# Substitutions in a nanobody directed at a sigma-70 domain protein

The target is an RNA polymerase sigma-70 domain-containing protein from Bacillaceae.

Target sequence: MQSLNYEDQALWARWKEWKDPAAGDDLMRRYMPLVTYHVGRISIGLPKSVHKEDLISLGMLGLYDALEKFDPGRDLKFDTYASFRIRGAIIDGLRKEDWLPRTSREKKKK

Starting nanobody, numbered sequentially along the chain: QVQLVESGGGLVQAGGSLRLSCAASGFTSPPDFMYWYRQAPGKEREWVAAILVASGATEYADSVKGRFTISRDNAKNTVYLQMNSLKPEDTAVYYCYVFQGGEYWGQGTQVTVSA

Predicted structure:
């Protein structure tokens, strides 16, 4: 069941039309390299106390959100749409955990 | 010495248009993504638009889809926000934002849309 073109079409149909959990898992595995890529890009310049495992977990939440929300009728490829969602989830998670350096817009002292 | 410099804000009547610019400098490598956020008086800063600089792909907040267009000039490390069909609700300080080697904000440019 590893035909690239036919499996991709069937996999997306199972997920979008039928919400098949196995199809969702397979799509997550297929797009895991995209998560790893964005974690690598974001982690540049972050403190060593921020573990890549945590960023990957955040990125996987973003990827799953992209799988749920992606509309194939839009003019974006899934890889591109997912990149916005993965990156957004990682950045939002970093802010929520207060792992980012203070910026000029923030006045709080710690 | 990373800098993000916004310009192009101003006063405009409802239904009008403005074009904002954000010039990026000082990054070790060009930004991968560039964002526009805005903050209206008394409200939290909210995301408006994003661009994946290498491909030119874009995403927008629902409130601005069809009216705003983010674009780029990679030779100048500059992104633009074309704002059409402006409404009083679009009145805000608009901020350029990059996350690369840390979080970076511009100082903001005021957009005021009169009824």
């Amino acid at each position: 069941m590893q035909s690239l073109n036919y499996e991709d079409q069937a996999l997306w149909a199972r997920w979008k039309e039928w919400k098949d959990p196995a199809a969702g898992d397979d799509l997550m595995r297929r797009y895991m390299p995209l998560v790893t890529y964005h974690v690598g890009r974001i982690s540049i310049g972050l403190p060593k106390s921020v573990h890549k495992e945590d960023l990957i977990s955040l990125g996987m939440l973003g990827l799953y959100d992209a799988l749920e929300k992606f509309d194939p009728g839009r003019d974006l490829k899934f890889d591109t749409y997912a990149s916005f969602r993965i990156r957004g989830a990682i950045i939002d998670g970093l802010r929520k955990e207060d792992w980012l350096p203070r910026t000029s817009r923030e006045k709080k002292k710690k | 010495q990373v800098q993000l410099v916004e310009s192009g804000g101003g006063l405009v009547q409802a239904g009008g248009s403005l074009r904002l610019s954000c010039a990026a400098s000082g990054f070790t490598s060009p930004p991968d993504f560039m964002y526009w956020y805005r903050q209206a008086p008394g409200k939290e800063r909210e995301w408006v638009a994003a661009i994946l600089v290498a491909s030119g792909a874009t995403e927008y907040a629902d409130s601005v889809k069809g009216r705003f267009t983010i674009s780029r000039d990679n030779a100048k490390n500059t992104v633009y926000l074309q704002m059409n069909s402006l409404k009083p609700e679009d009145t805000a300080v608009y901020y350029c934002y990059v996350f690369q080697g840390g979080e970076y904000w511009g100082q903001g440019t005021q957009v005021t849309v009169s009824a």

All structures are predicted, and every binding outcome is computed from them rather than measured.

(1) F33L/E103F alters two binder residues: F33 in CDR1, which rests against target H38, F84 and R87, and E103 in CDR3, which forms a salt bridge with target R95. The variant is predicted to bind far worse than the baseline, here the starting design. No reliable complex emerges, and either the lost ring or the lost charge could be responsible.

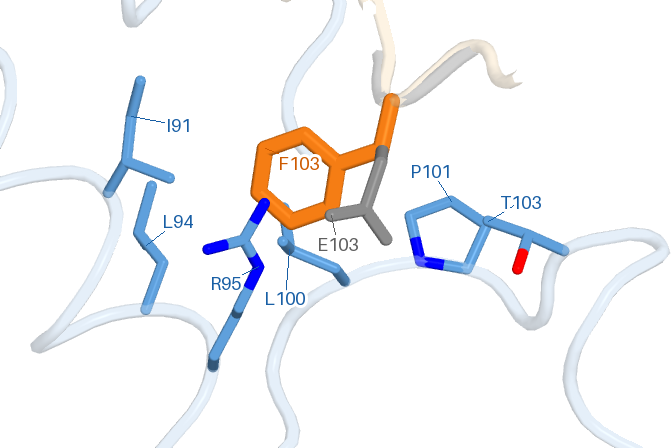
E103F near target R95 and L100, with the old side chain gray, the new one orange and target residues blue. The close-ups each come from a single predicted structure, whose polar contacts are dashed; a bond that most other predictions lack is treated as absent in the text.

(2) F33D/T58I places a carboxylate at the same aromatic position and changes a CDR2 residue that grazes target F84. The computed result is a large loss in binding. The binder cannot be placed with confidence, perhaps because aspartate is a poor partner for the target's F84 ring.

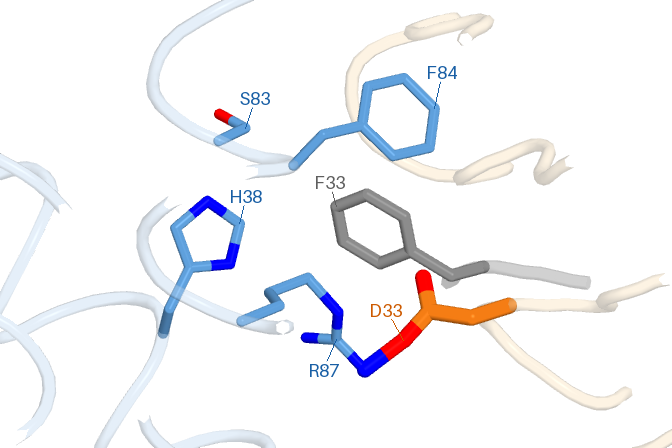
F33D with target H38, F84 and R87.

(3) F33G/Y97F removes the binder's F33 side chain and the CDR3 hydroxyl that hydrogen-bonds to target R95. Introducing both gives much looser predicted binding. The arrangement of the complex is uncertain, so the effects of lost packing and a lost hydrogen bond cannot be separated.

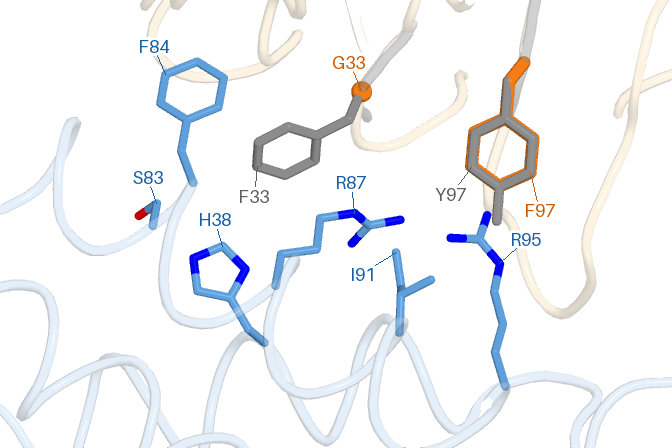
F33G/Y97F among target F84, R87, I91 and R95.

(4) I51E/L52F/G102E/E103Q spans CDR2 and CDR3. Binder L52 lies against target F84, binder I51 and G102 brush target F84 and I44 respectively, and binder E103 pairs with target R95. The set is expected to weaken binding greatly. It yields no dependable contacts to explain why.

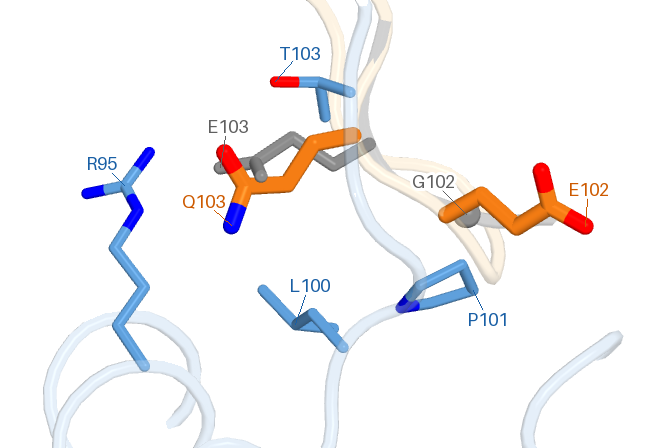
G102E/E103Q beside target R95, L100 and T103.

(5) Y97F/E103R replaces two binder partners of target R95, of which E103 also touches target L100. In short, predicted binding is far worse. The binder shifts: its F97, R103 and W105 meet target I91, D98 and W99 respectively, while its F99 leaves target L100. Losing both polar links to target R95, and placing a like charge nearby, probably drives the decline.

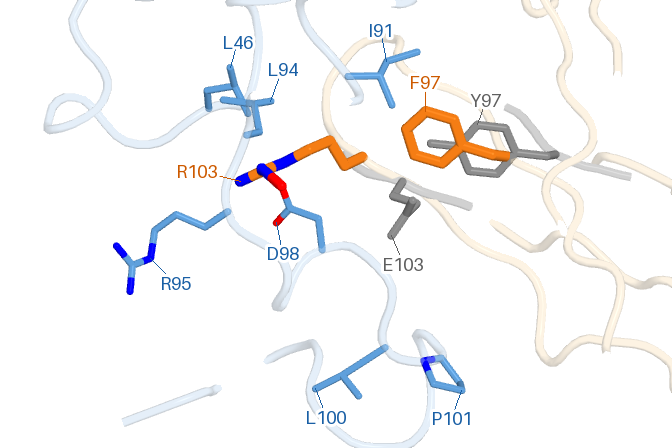
Y97F/E103R with target I91, R95 and D98.

(6) D32V/F33K/F99Y/G101R affects binder D32, salt-bridged to target R41, along with the F33 ring and G101, which skims target I44 and G45. Binder F99 sits in a hydrophobic patch of target I42, L46, I91, L94 and L100. According to the prediction, this variant binds far worse than the baseline. No credible pose results; added positive charge plausibly suits this arginine-rich surface poorly.

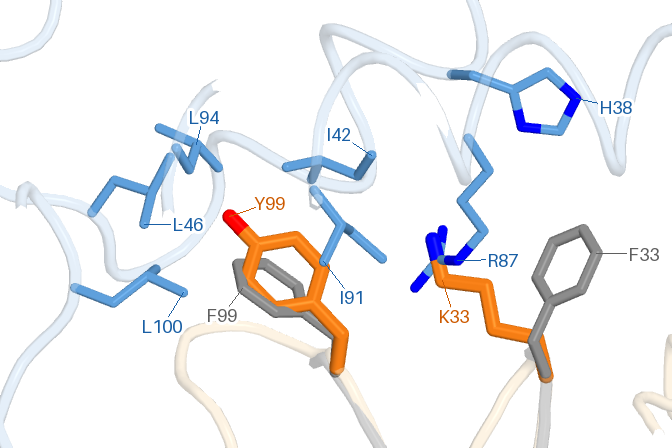
F33K/F99Y amid target H38, I42, R87 and I91.

(7) Y97L/E103Y exchanges the binder's hydrogen-bonding and salt-bridging partners of target R95 for uncharged residues of different shape. Modelled binding shows a large loss relative to the baseline. The new contacts are unresolved, but the result again suggests that this arginine needs well-placed polar partners.

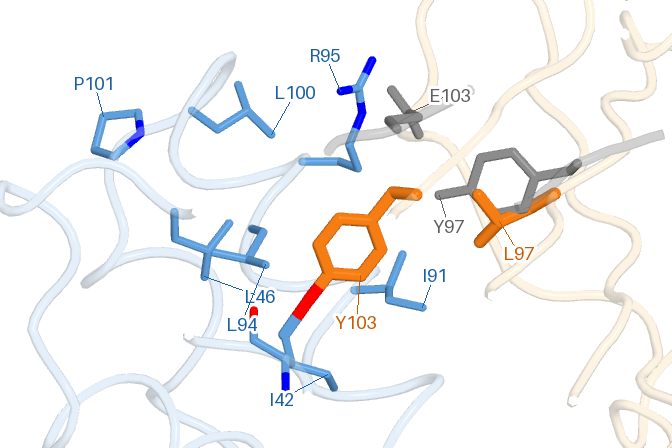
Y97L/E103Y near target I91, R95 and L100.

(8) E59W/Y97L/F99D/E103D changes binder E59, which lies against target Y81 and F84, and the CDR3 residues facing target R95 and the hydrophobic patch. With these substitutions, much looser binding is predicted. No trustworthy complex forms. Burying aspartate among aliphatic side chains is one likely cost.

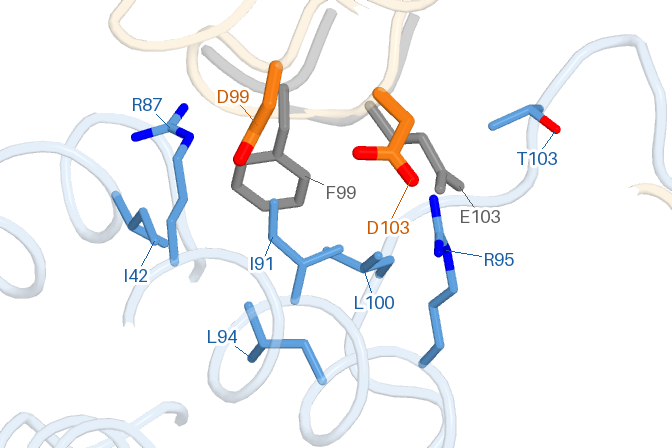
F99D/E103D with target I42, I91, R95 and L100.

(9) Y35E/F99Y replaces the CDR1 tyrosine that hydrogen-bonds to target R87 and adds a hydroxyl to the ring in the hydrophobic patch. The pair is expected to weaken binding sharply. Its pose is indeterminate, although the patch may offer that hydroxyl no partner.

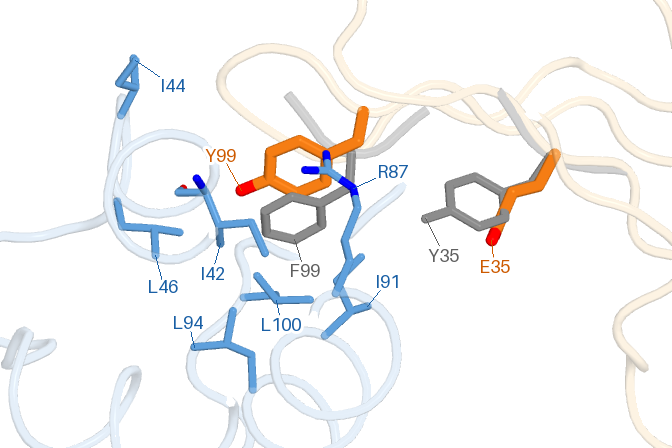
Y35E/F99Y beside target I42, R87, I91 and L94.

(10) I51L/L52D changes adjacent CDR2 residues, the first grazing target F84 and the second resting on it. In a word, the prediction is better, and both substitutions enter the baseline. Binder L51 and D52 contact that ring much as their predecessors do, so the contacts do not explain the gain.

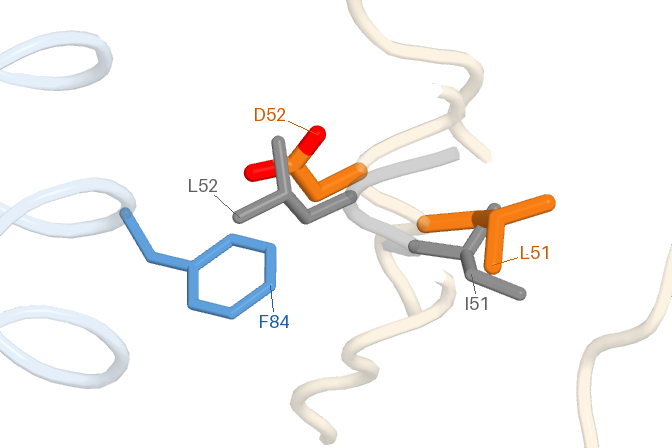
I51L/L52D next to target F84.

(11) S29F/F33Q/E59F/F99W involves all three binder loops. S29 has no stable contact, F33 touches target H38, F84 and R87, and F99 occupies the hydrophobic patch; E59 meets target Y81 and F84 and now pairs with target R74. The variant is predicted to bind better and becomes the baseline. Binder F29 reaches target R41 and I44, binder F59 covers target L76, T80, Y81 and F84, and binder W99 fills the patch while hydrogen-bonding to the backbone of target I42. Binder Q33 retains only target R87, which gains a salt bridge from binder D32 and loses its hydrogen bond to binder Y35. Added aromatic packing may outweigh the losses, though no substitution is isolated.

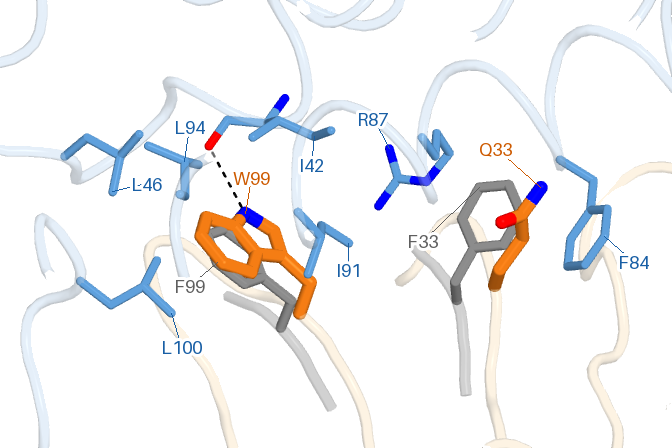
F33Q/F99W among target I42, F84, R87 and I91.

(12) F59Y/Y97W adds a hydroxyl to the binder ring beside target Y81 and F84 and enlarges the residue hydrogen-bonded to target R95. The computed outcome is a large loss against the new baseline. Without a reliable pose, either hydroxyl burial or crowding by tryptophan remains possible.

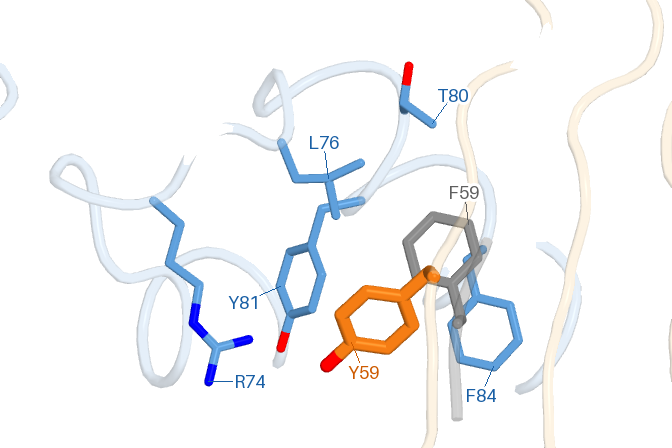
F59Y with target L76, T80, Y81 and F84.

(13) F29H/P30L/A50G/E103G alters four binder contacts: F29 with target R41 and I44, the P30 backbone with target R41, A50 with target F84, and E103 with target R95 and L100. Introducing the set gives far looser modelled binding. Placement is uncertain; the two glycines probably sacrifice packing and a salt bridge while adding flexibility.

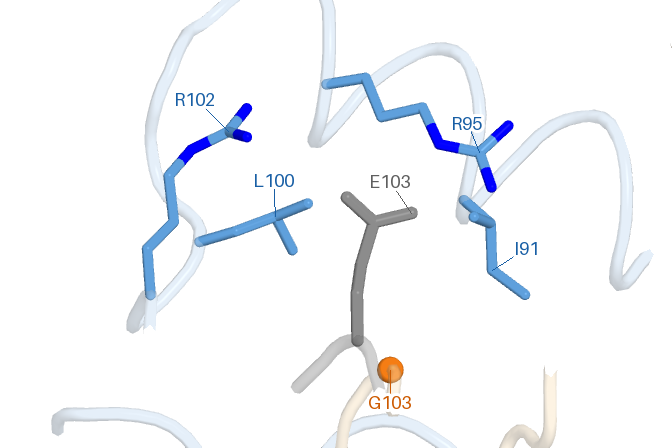
E103G near target I91, R95 and L100.

(14) F29M/D32S replaces the CDR1 ring beside target R41 and I44 and the carboxylate bridging target R41 and R87. It is expected to weaken binding greatly. No convincing complex is obtained, and serine's inability to form those salt bridges is a likely contributor.

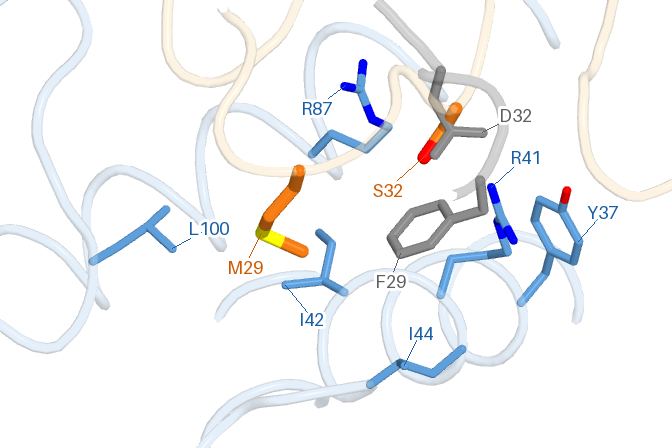
F29M/D32S beside target R41, I44 and R87.

(15) F59Y/G101S changes the binder ring against target Y81 and F84 and the glycine whose backbone hydrogen-bonds to that of target I44. Put briefly, predicted binding is much worse. The contacts cannot be assigned. Tyrosine may fit poorly at binder position 59, or serine may distort CDR3.

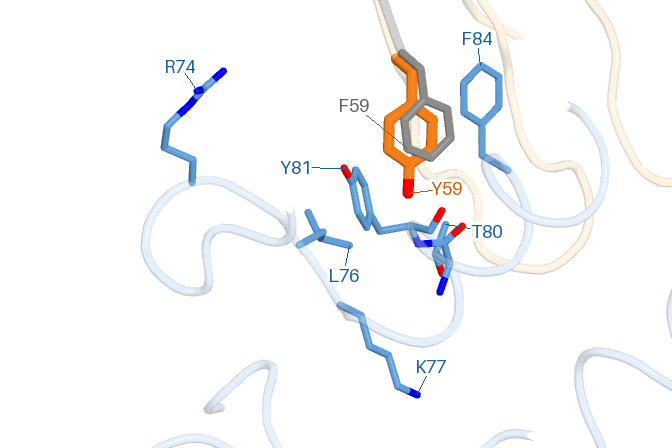
F59Y among target R74, L76, Y81 and F84.

(16) F59H/Y104F alters the binder ring covering target L76, T80, Y81 and F84, plus a CDR3 tyrosine with no persistent contact. The variant is predicted to bind about as well as the baseline, which is retained. Binder H59 keeps only target Y81 and F84. The latter loses binder W47 but gains binder Q33, D52 and A57, which may compensate.

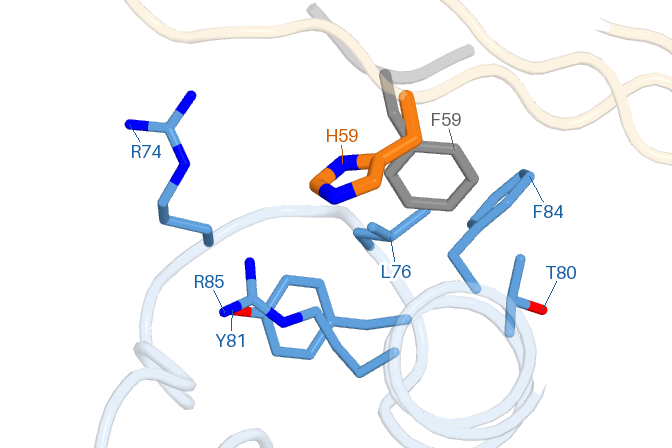
F59H with target L76, T80, Y81 and F84.

(17) D32G/Y35K/F59L/Y97D replaces the binder's bridge to target R41 and R87, its lightly engaged Y35, its F59 ring and its hydrogen bond to target R95. The modelled result is a large loss in binding. Binder L59 still meets target Y81 and F84, but the other new residues make only glancing contact. Because histidine keeps the same partners at position 59 without evident penalty, the lost polar interactions are the likelier cause.

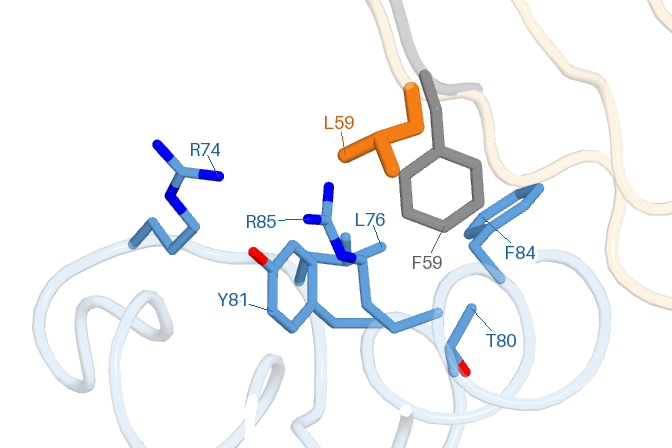
F59L near target L76, T80, Y81 and F84.

(18) Q33F/W99F restores the starting phenylalanines where binder Q33 touches target R87 and binder W99 occupies the hydrophobic patch. Introducing them gives tighter predicted binding, and both are carried forward. Binder F33 adds contact with target F84, while binder F99 keeps the whole patch without the hydrogen bond to target I42. That bond thus seems dispensable, and the gain in variant 11 probably stems from S29F, E59F or both.

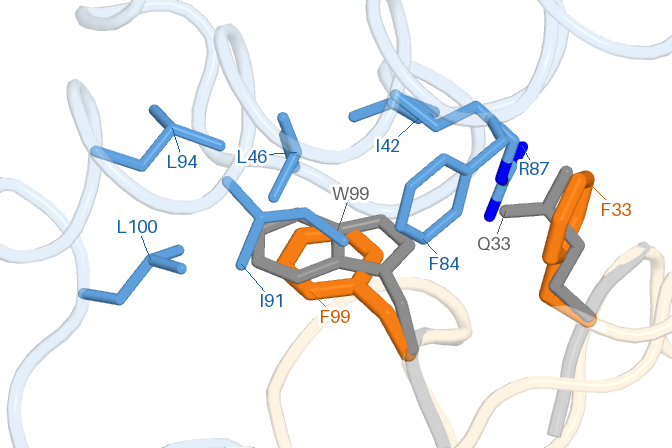
Q33F/W99F amid target I42, F84, R87 and I91.

(19) Y35S/F99I shrinks a binder tyrosine that skims target R87 and I91 and puts a branched side chain in place of the ring in the hydrophobic patch. The pair is expected to weaken binding severely. No dependable pose emerges, so underfilling of the patch by isoleucine is only a possibility.

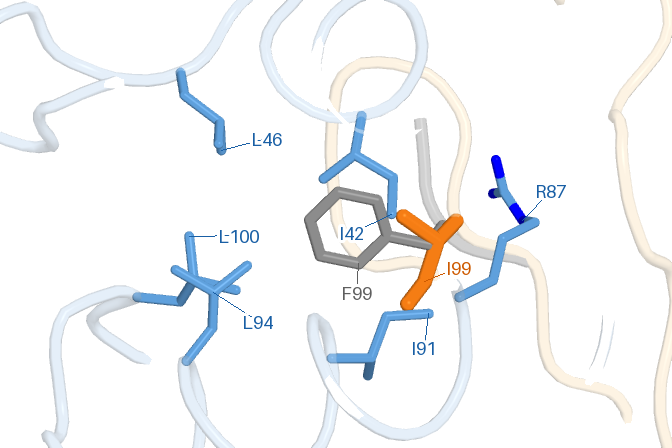
F99I with target I42, L46, I91, L94 and L100.

The best design is variant 18, which carries S29F/I51L/L52D/E59F relative to the start. It is predicted to bind far better than the starting nanobody, with a confidently modelled interface.

Final sequence: QVQLVESGGGLVQAGGSLRLSCAASGFTFPPDFMYWYRQAPGKEREWVAALDVASGATFYADSVKGRFTISRDNAKNTVYLQMNSLKPEDTAVYYCYVFQGGEYWGQGTQVTVSA

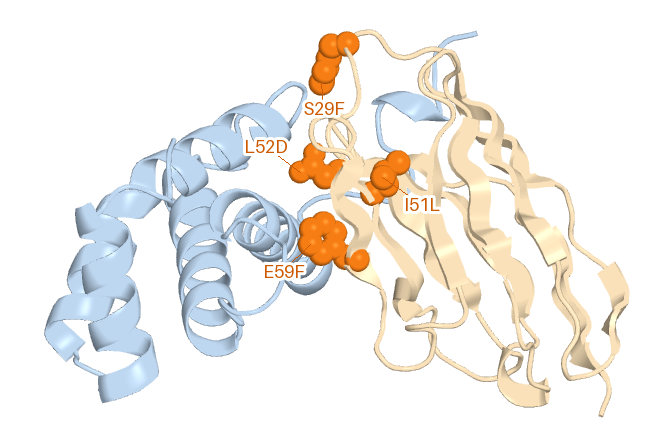
The final complex, with the target pale blue, the binder pale orange and side chains that differ from the start as orange spheres.

The predictions favor aromatic rings on the target's nonpolar surfaces. Binder F99 fills the patch of target I42, L46, I91, L94 and L100, where tryptophan is also accommodated. Binder F33, W47, A50 and F59 surround target F84, with F59 extending to target T80 and Y81, and binder F29 covers target I44. Glutamine at binder position 33 and histidine at 59 are tolerated in the combinations tried.

They also favor acidic or hydrogen-bonding partners for the target's arginines: binder D32 for target R41 and R87, and binder E103, Y97 and Y37 for target R95. Binder G101 adds a backbone hydrogen bond to target I44.

The predictions disfavor replacing binder D32, Y35, Y97, G101 or E103, placing tyrosine, aspartate or isoleucine at position 99, and placing tyrosine at 59. Every variant combines substitutions, so these single-position preferences remain inferences.